# Side-chain swaps in a nanobody against a YheE family protein

The target is a YheE family protein from Bacillales: MLQHFKFKPMFENDQLPGWDISFFYKNERIAGEYHPDGSIVWKSKTPQDEETIKTMIHELMLYHVYD

The starting nanobody, numbered sequentially rather than by an antibody scheme: QVQLVESGGGLVQAGGSLRLSCAASGRIDSSYAMGWFRQAQGKEREFVATIGGSLKLPYYTNSVKGRFTISRDDATNTVYLQMNSLKPEDTAIYYCAALSVYIPGRLSDEKLYQYWGQGTQVTVSS

Folding the sequences together gives this model.
């Protein structure tokens, strides 16, 4: 499970979307960038279970960002 | 081939409850959010509720919060809508729908939902 999921805009101007994200997974802090096209660029090591984690992140972003 | 099959609709008195089910074919997996829209006679179809596949985060339209509960069972690939405290204004055809979480957009925007069921009638008498 993703714990302590956080996101914030990368840019002052909210017309230029893109988000810094971070969370804990299996006791490891993971950080990355969520881009407007749905792509994710990792700032940390690429997590194990990358595709499962990406699906969870997409779900969180749908709920929190595009509403 | 994707199919969504609703069941559980019917006639109920105001204040009563119904539970809708939507069984999805195997192609619908945790990368899809699943939810419900409804259409009353003479009105546009409107969003009711959606639940995610992986984290199972629910999202509700305001008029049903506290009365409706959406849930999802991965073992049977089925989504449920428990409707309590029903009102005559809840009368509508309820449609199950599925949305890839990879498509950016609002959960309430029906144009983003890729797969739809045939609908089940819910009628709430006064």
């Amino acid at each position: 499970m993703l714990q302590h999921f956080k996101f914030k805009p990368m840019f002052e101007n909210d017309q230029l979307p893109g988000w810094d994200i971070s969370f804990f997974y299996k006791n490891e802090r993971i950080a990355g960038e969520y881009h407007p096209d749905g792509s994710i660029v990792w700032k940390s090591k690429t997590p194990q279970d990358e595709e499962t984690i990406k699906t969870m992140i997409h779900e969180l972003m749908l709920y929190h960002v595009y509403d | 081939q994707v199919q969504l099959v609703e069941s559980g609709g019917g006639l109920v008195q105001a204040g009563g409850s119904l539970r809708l089910s939507c069984a999805a074919s195997g192609r619908i997996d945790s990368s899809y959010a699943m939810g419900w829209f409804r259409q009353a006679q003479g009105k546009e179809r409107e969003f009711v509720a959606t639940i995610g596949g992986s984290l199972k985060l629910p999202y509700y339209t305001n008029s049903v919060k506290g009365r409706f509960t959406i849930s999802r069972d991965d073992a049977t690939n089925t989504v449920y809508l428990q409707m309590n405290s029903l009102k005559p204004e809840d009368t509508a055809i309820y449609y199950c729908a599925a949305l890839s979480v990879y498509i950016p957009g609002r959960l309430s925007d029906e144009k983003l939902y890729q797969y739809w069921g045939q609908g089940t009638q819910v009628t709430v008498s006064s």

All structures and binding effects here are computational predictions, not measurements.

1. Looking at P58L in CDR2 with V101M and G105V in CDR3, the predicted binding verdict is unfavorable. Neither the start nor this variant has a reliable placement on the target, so contacts cannot explain the drop. The start remains the working design.

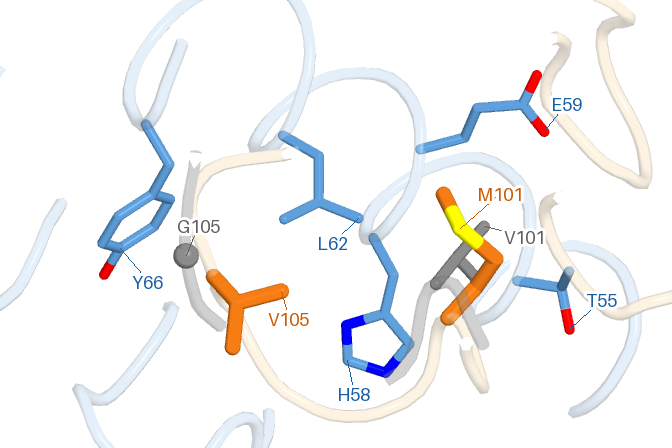
V101M and G105V near target Thr55, His58, Glu59, Leu62 and Tyr66, with old side chains gray, new ones orange and target residues blue. These views use one predicted model apiece and draw its polar contacts as dashes; the description keeps to bonds found in a majority of the models.

2. By the model's reckoning, the L55Y, Y102W variant is a far stronger binder, and it becomes the working design. A credible complex now appears. Binder Tyr55 lies against target Met1, Met56, Glu59 and Leu60, hydrogen-bonding to the Leu2 backbone and, through its own backbone, to Glu59. Binder Trp102 covers target Glu51, Lys54, Thr55 and His58 and hydrogen-bonds to Thr55. The larger side chains plausibly anchor both loops on the helix, though their contributions cannot be separated.

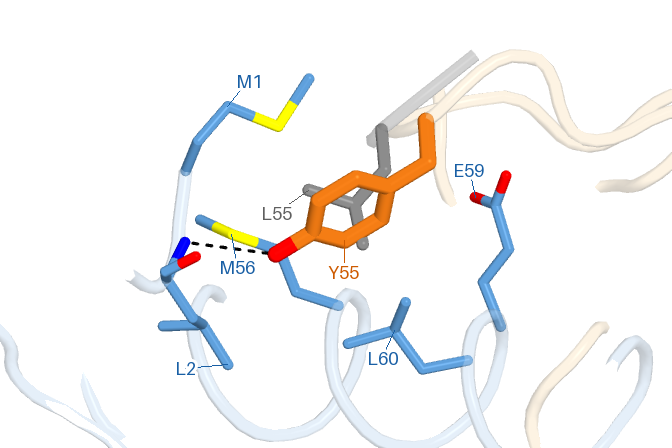
L55Y with target Met1, Leu2, Met56, Glu59 and Leu60.

3. The A33L, Y55L, Q114A variant is predicted to lose affinity and is dropped. Binder Leu55 gives up target Met1 and Leu2. In CDR1, Ala33 rests on target Tyr63, whereas Leu33 only grazes Leu62, and binder Thr50 and Ile51 also lose Tyr63. The bulkier leucine may crowd that area. Position 114 makes no lasting contact either way.

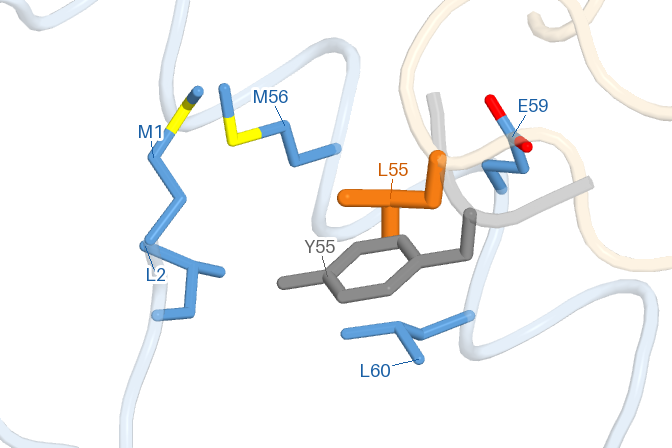
Y55L with target Met1, Leu2, Met56, Glu59 and Leu60.

4. There is reason to expect that Y55F with L99R makes binding much stronger, and both swaps enter the working design. Binder Phe55 keeps target Met56, Glu59 and Leu60 but loses Met1 and the Leu2 hydrogen bond, which is evidently dispensable. Binder Arg99, like the leucine before it, only brushes target Leu62. These contacts do not explain the gain.

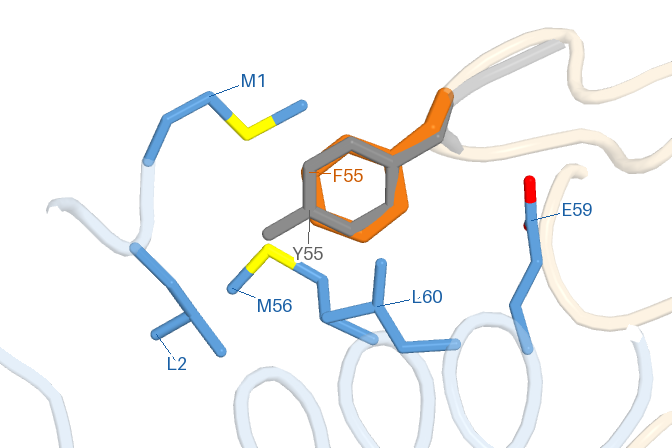
Y55F with target Met1, Leu2, Met56, Glu59 and Leu60.

5. Here is the prediction for S31D with L57D: binding is down, so neither is kept. Binder Asp31 gains a hydrogen bond to target Thr55, but Asp57 loses the leucine's contact with target Leu60. Binder Tyr59 and Pro104 also slip off target Tyr63 and Asp37, respectively. A carboxylate may be a poor neighbor for nonpolar Leu60.

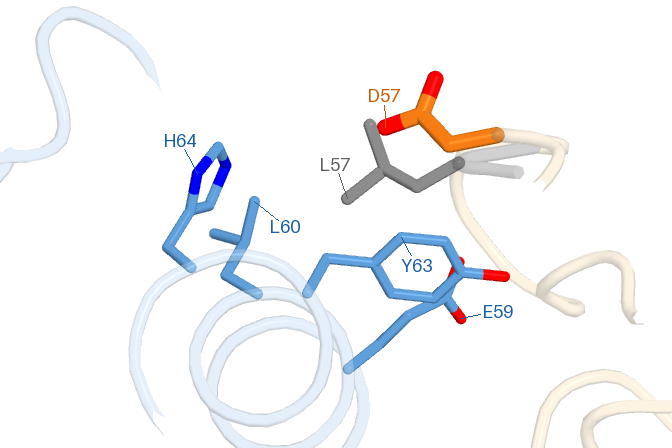
L57D with target Glu59, Leu60, Tyr63 and His64.

6. If G53L and R106Q are introduced, binding is expected to weaken, and the working design stands. Binder position 53 keeps its backbone hydrogen bond to target Glu59. Gln106 skims target Tyr66 and Asp67, where arginine skims only Tyr66. Such small contact changes leave the loss unexplained.

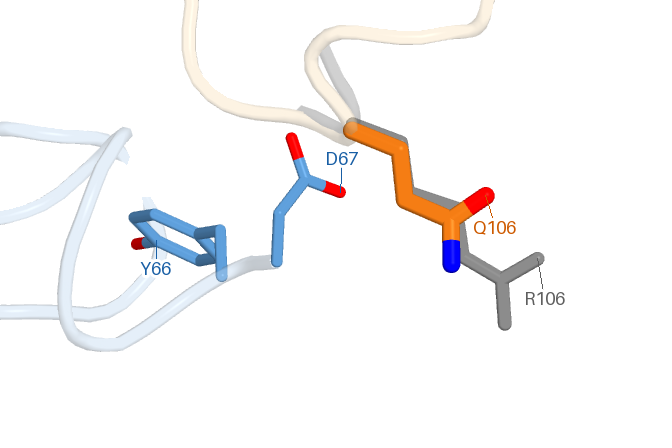
R106Q with target Tyr66 and Asp67.

7. Looking at L57I with P58G, the computed verdict is unfavorable, and the pair is discarded. Binder Ile57 holds target Tyr63 but no longer reaches Leu60, while Gly58 loses the proline's light touch on Tyr63. Isoleucine's earlier branch point may fit less well, and glycine may loosen the loop.

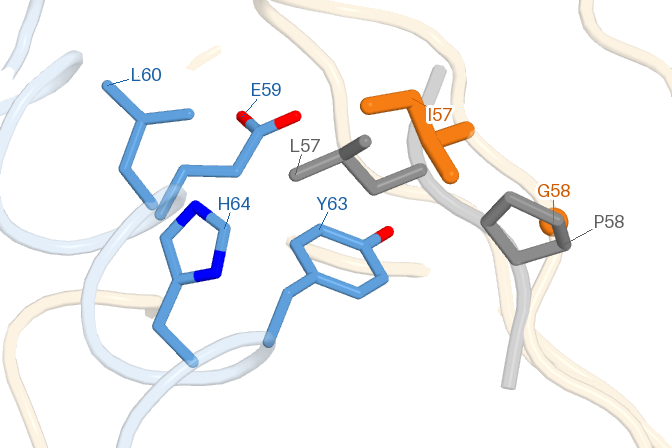
L57I and P58G with target Glu59, Leu60, Tyr63 and His64.

8. By the model's reckoning, the Y59D, G105A, L107Q variant is a stronger binder, and it becomes the working design. Binder Leu107 lies against target Leu62 and Tyr63; Gln107 keeps Leu62, hydrogen-bonds to its backbone and forms a backbone-to-backbone bond with Tyr66. Binder Asp59 gives up the tyrosine's packing on target Tyr63 and Asp67, and position 105 still only grazes the target. Elsewhere, binder Pro104 gains target Tyr34 and Gly38, and Leu57 gains a backbone bond to Glu59. These additions may outweigh the losses, which include binder Gly52's bond to Tyr63 and Val101's contact with Glu59.

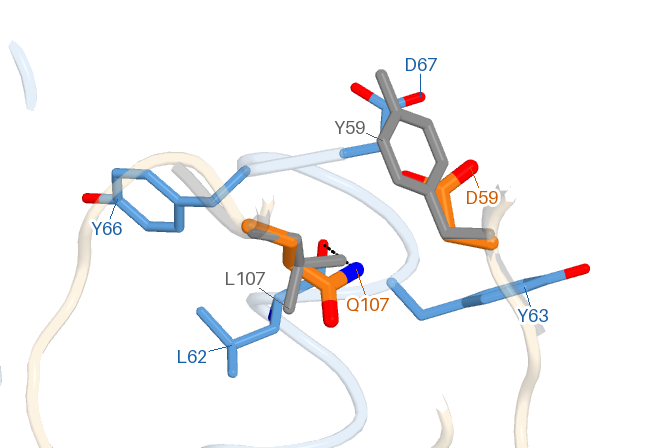
L107Q and Y59D with target Leu62, Tyr63, Tyr66 and Asp67.

9. The S30L, R99K variant is predicted to lose much affinity and is set aside. Binder position 30 grazes target Thr55 either way. Arg99 by now rests against target Leu62, which Lys99 scarcely reaches, so positive charge alone seems insufficient. Binder Ser54 gains a bond to target Glu59, but Leu57 and Gln107 lose theirs to Glu59 and Leu62, Pro104 leaves Tyr34, and binder Asp59 nears the like-charged target Asp67.

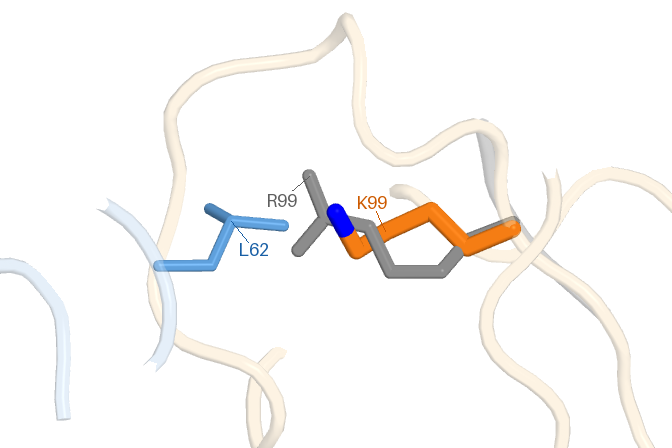
R99K with target Leu62.

10. There is reason to expect that S30L, S54A and F55L together leave binding about level, so the working design stays. Binder Leu55 loses target Met1, which Phe55 reaches in the working design, but keeps Met56, Glu59 and Leu60. Binder Leu57 gains packing on Glu59 and Leu60, perhaps compensating. Ala54 preserves the bond to Glu59, which needs only backbone. Leu30 still just brushes target Thr55, and its tolerance here points toward R99K as the trouble in round 9.

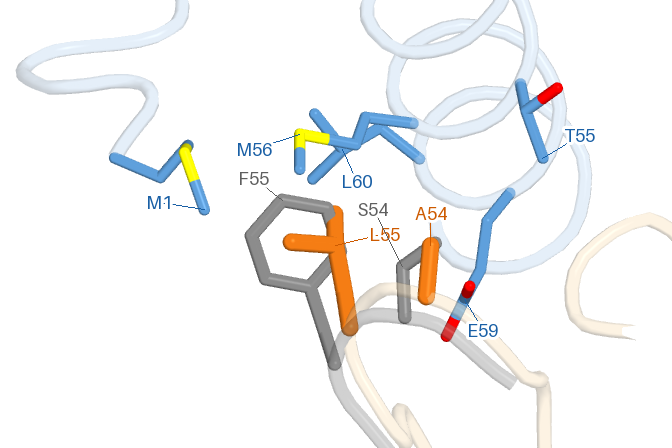
F55L and S54A with target Met1, Thr55, Met56, Glu59 and Leu60.

11. Here is the prediction for S30N with P104N: binding is sharply down, and neither is retained. Binder position 30 remains peripheral. Pro104 nestles among target Tyr34, Asp37, Gly38 and Tyr66; Asn104 keeps only Tyr66, hydrogen-bonding to it and to the Pro36 backbone. New hydrogen bonds apparently cannot replace the rigid ring's fit. Binder Leu57 also loses its bond to target Glu59, and Asp59 again approaches target Asp67.

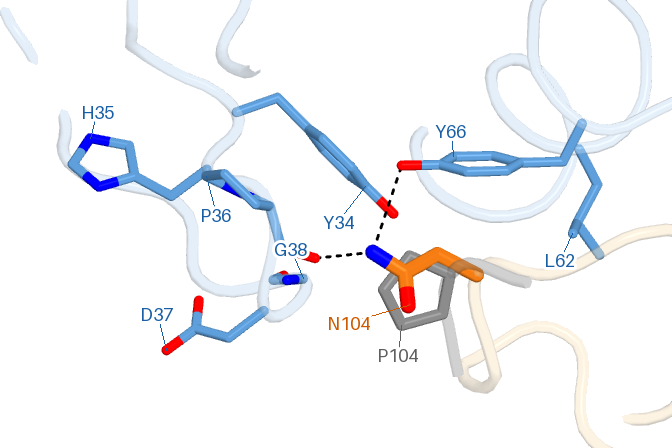
P104N with target Tyr34, Pro36, Asp37, Gly38 and Tyr66.

12. If F55L, K56G and A105G are introduced, binding is expected to weaken greatly, so the working design holds. The variant has no dependable placement. Since Leu55 is tolerated in round 10 and Gly105 in earlier designs, suspicion falls on K56G. Binder Lys56 bonds to target Glu59 through its backbone, which glycine could make too flexible.

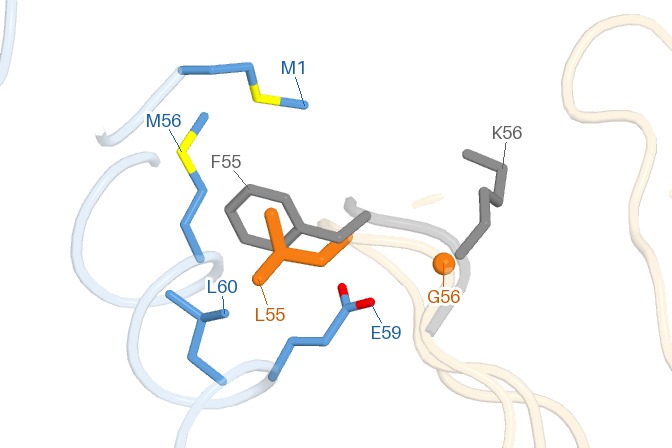
F55L and K56G laid onto the working design's pose, with target Met1, Met56, Glu59 and Leu60.

13. Looking at G52S, F55L and V101A, the predicted verdict is strongly unfavorable, and all are dropped. Binder Ser52 hydrogen-bonds to target Glu59, which glycine only grazes, but Lys56 and Leu57 lose their backbone bonds to it and Leu55 stops packing against it. Serine may disturb the loop's grip. Meanwhile, the smaller binder Ala101 loses valine's firm contact with target His58 and Leu62, and Gln107 loses its bond to Leu62.

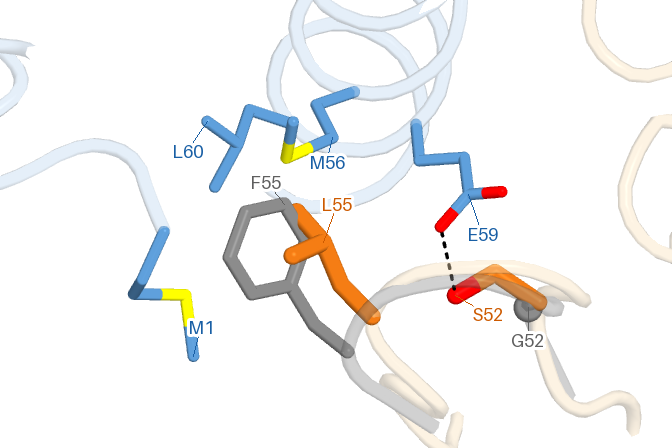
F55L and G52S with target Met1, Met56, Glu59 and Leu60.

14. By the model's reckoning, the R106P, Q107N variant is a weaker binder than the working design, which stays. Binder Asn107, one methylene shorter than glutamine, loses all steady contact with target Leu62 and Tyr66. Pro106 only skims Tyr66 and might also bend the loop away. Binder Pro104 leaves target Tyr34, and Asp59 moves near target Asp67.

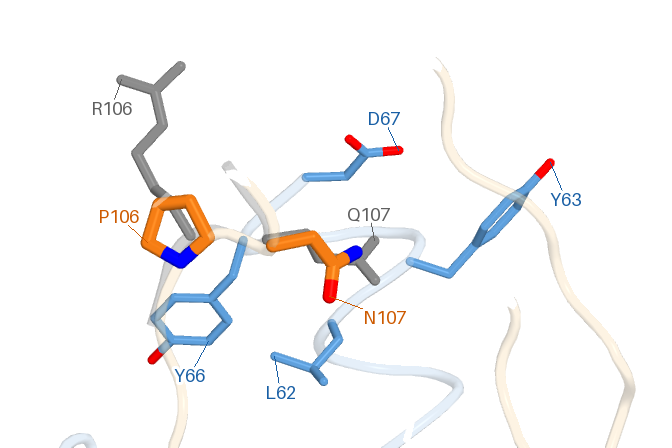
Q107N and R106P with target Leu62, Tyr63, Tyr66 and Asp67.

15. The S54E, P58L, V101T variant is predicted to lose much affinity and is not kept. It has no reliable placement, so explanations are tentative. Binder Glu54 would bring negative charge near target Glu59, Thr101 would put a hydroxyl where valine meets target His58 and Leu62, and Leu58 removes a proline's restraint.

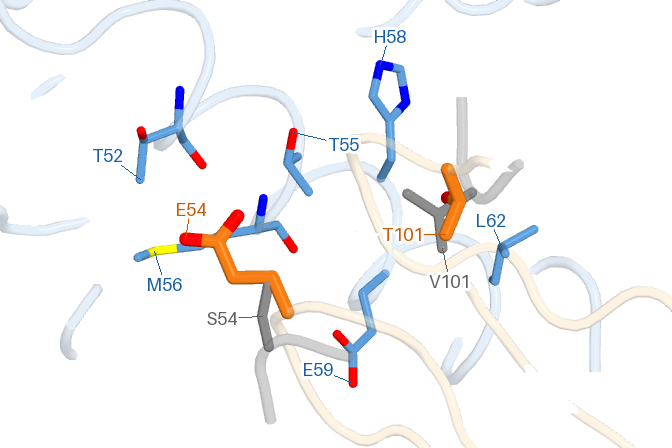
V101T and S54E laid onto the working design's pose, with target Thr55, His58, Glu59 and Leu62.

16. There is reason to expect that S31P with K56L makes binding much weaker, and the working design is unchanged. Again the model cannot place the variant with confidence. Binder Ser31 only brushes target Thr55, and Lys56 contributes a backbone bond to Glu59, so altered loop shape is a possible cause that the contacts cannot confirm.

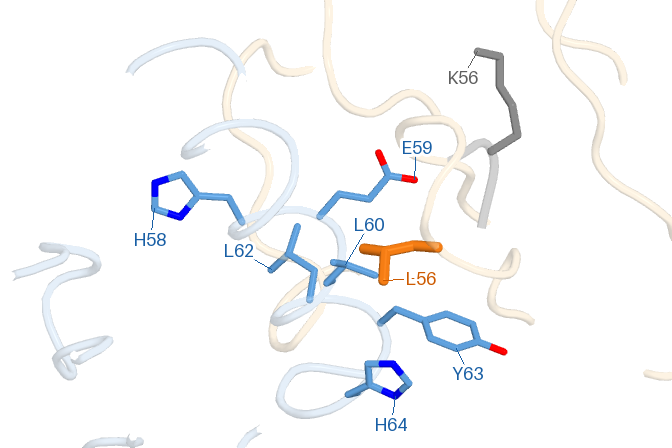
K56L laid onto the working design's pose, with target His58, Glu59, Leu60 and Tyr63.

17. Here is the prediction for F55V with K56R: binding is far down, and the pair is discarded. No trustworthy complex emerges. Binder Val55 may be too short to cover target Met56 and Leu60 as phenylalanine does. Arg56 preserves the charge, but every variant replacing Lys56 loses its placement, always alongside other swaps.

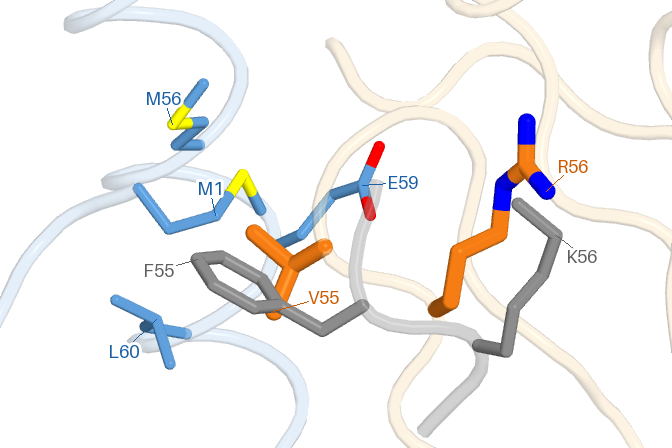
F55V and K56R with target Met1, Met56, Glu59 and Leu60.

The best design overall comes from round 8 and carries L55F, Y59D, L99R, Y102W, G105A and L107Q. It has a confidently modelled interface and far stronger predicted binding than the start.

Its sequence is: QVQLVESGGGLVQAGGSLRLSCAASGRIDSSYAMGWFRQAQGKEREFVATIGGSFKLPDYTNSVKGRFTISRDDATNTVYLQMNSLKPEDTAIYYCAARSVWIPARQSDEKLYQYWGQGTQVTVSS

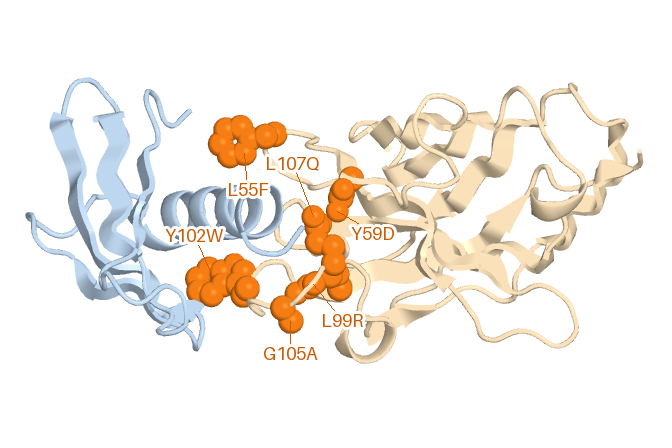
The final complex, with the target pale blue, the binder pale orange and side chains that differ from the start as orange spheres.

The predictions favor a binder that grips the target's helix with two loops. In CDR2, the backbone of positions 53 to 57 hydrogen-bonds to target Glu59. Position 55 suits a large hydrophobic side chain over target Met1, Met56 and Leu60, with phenylalanine in the best design and leucine tolerated in one combination. Leu57 rests on target Tyr63.

In CDR3, they favor broad, aromatic Trp102 across target Glu51, Lys54, Thr55 and His58, nonpolar Val101 against His58 and Leu62, and Arg99 beside Leu62. Compact Pro104 fits among target Tyr34, Asp37, Gly38 and Tyr66, while Gln107 has the reach to bond to the Leu62 backbone.

Most swaps are tested in groups, so the cautions are inferences. The predictions argue against replacing binder Gly52 or Lys56, shortening positions 99, 101 or 107, adding acidic side chains at 54 or 57, and letting binder Asp59 approach target Asp67. They also discourage trading close packing or backbone bonds for a new side-chain hydrogen bond.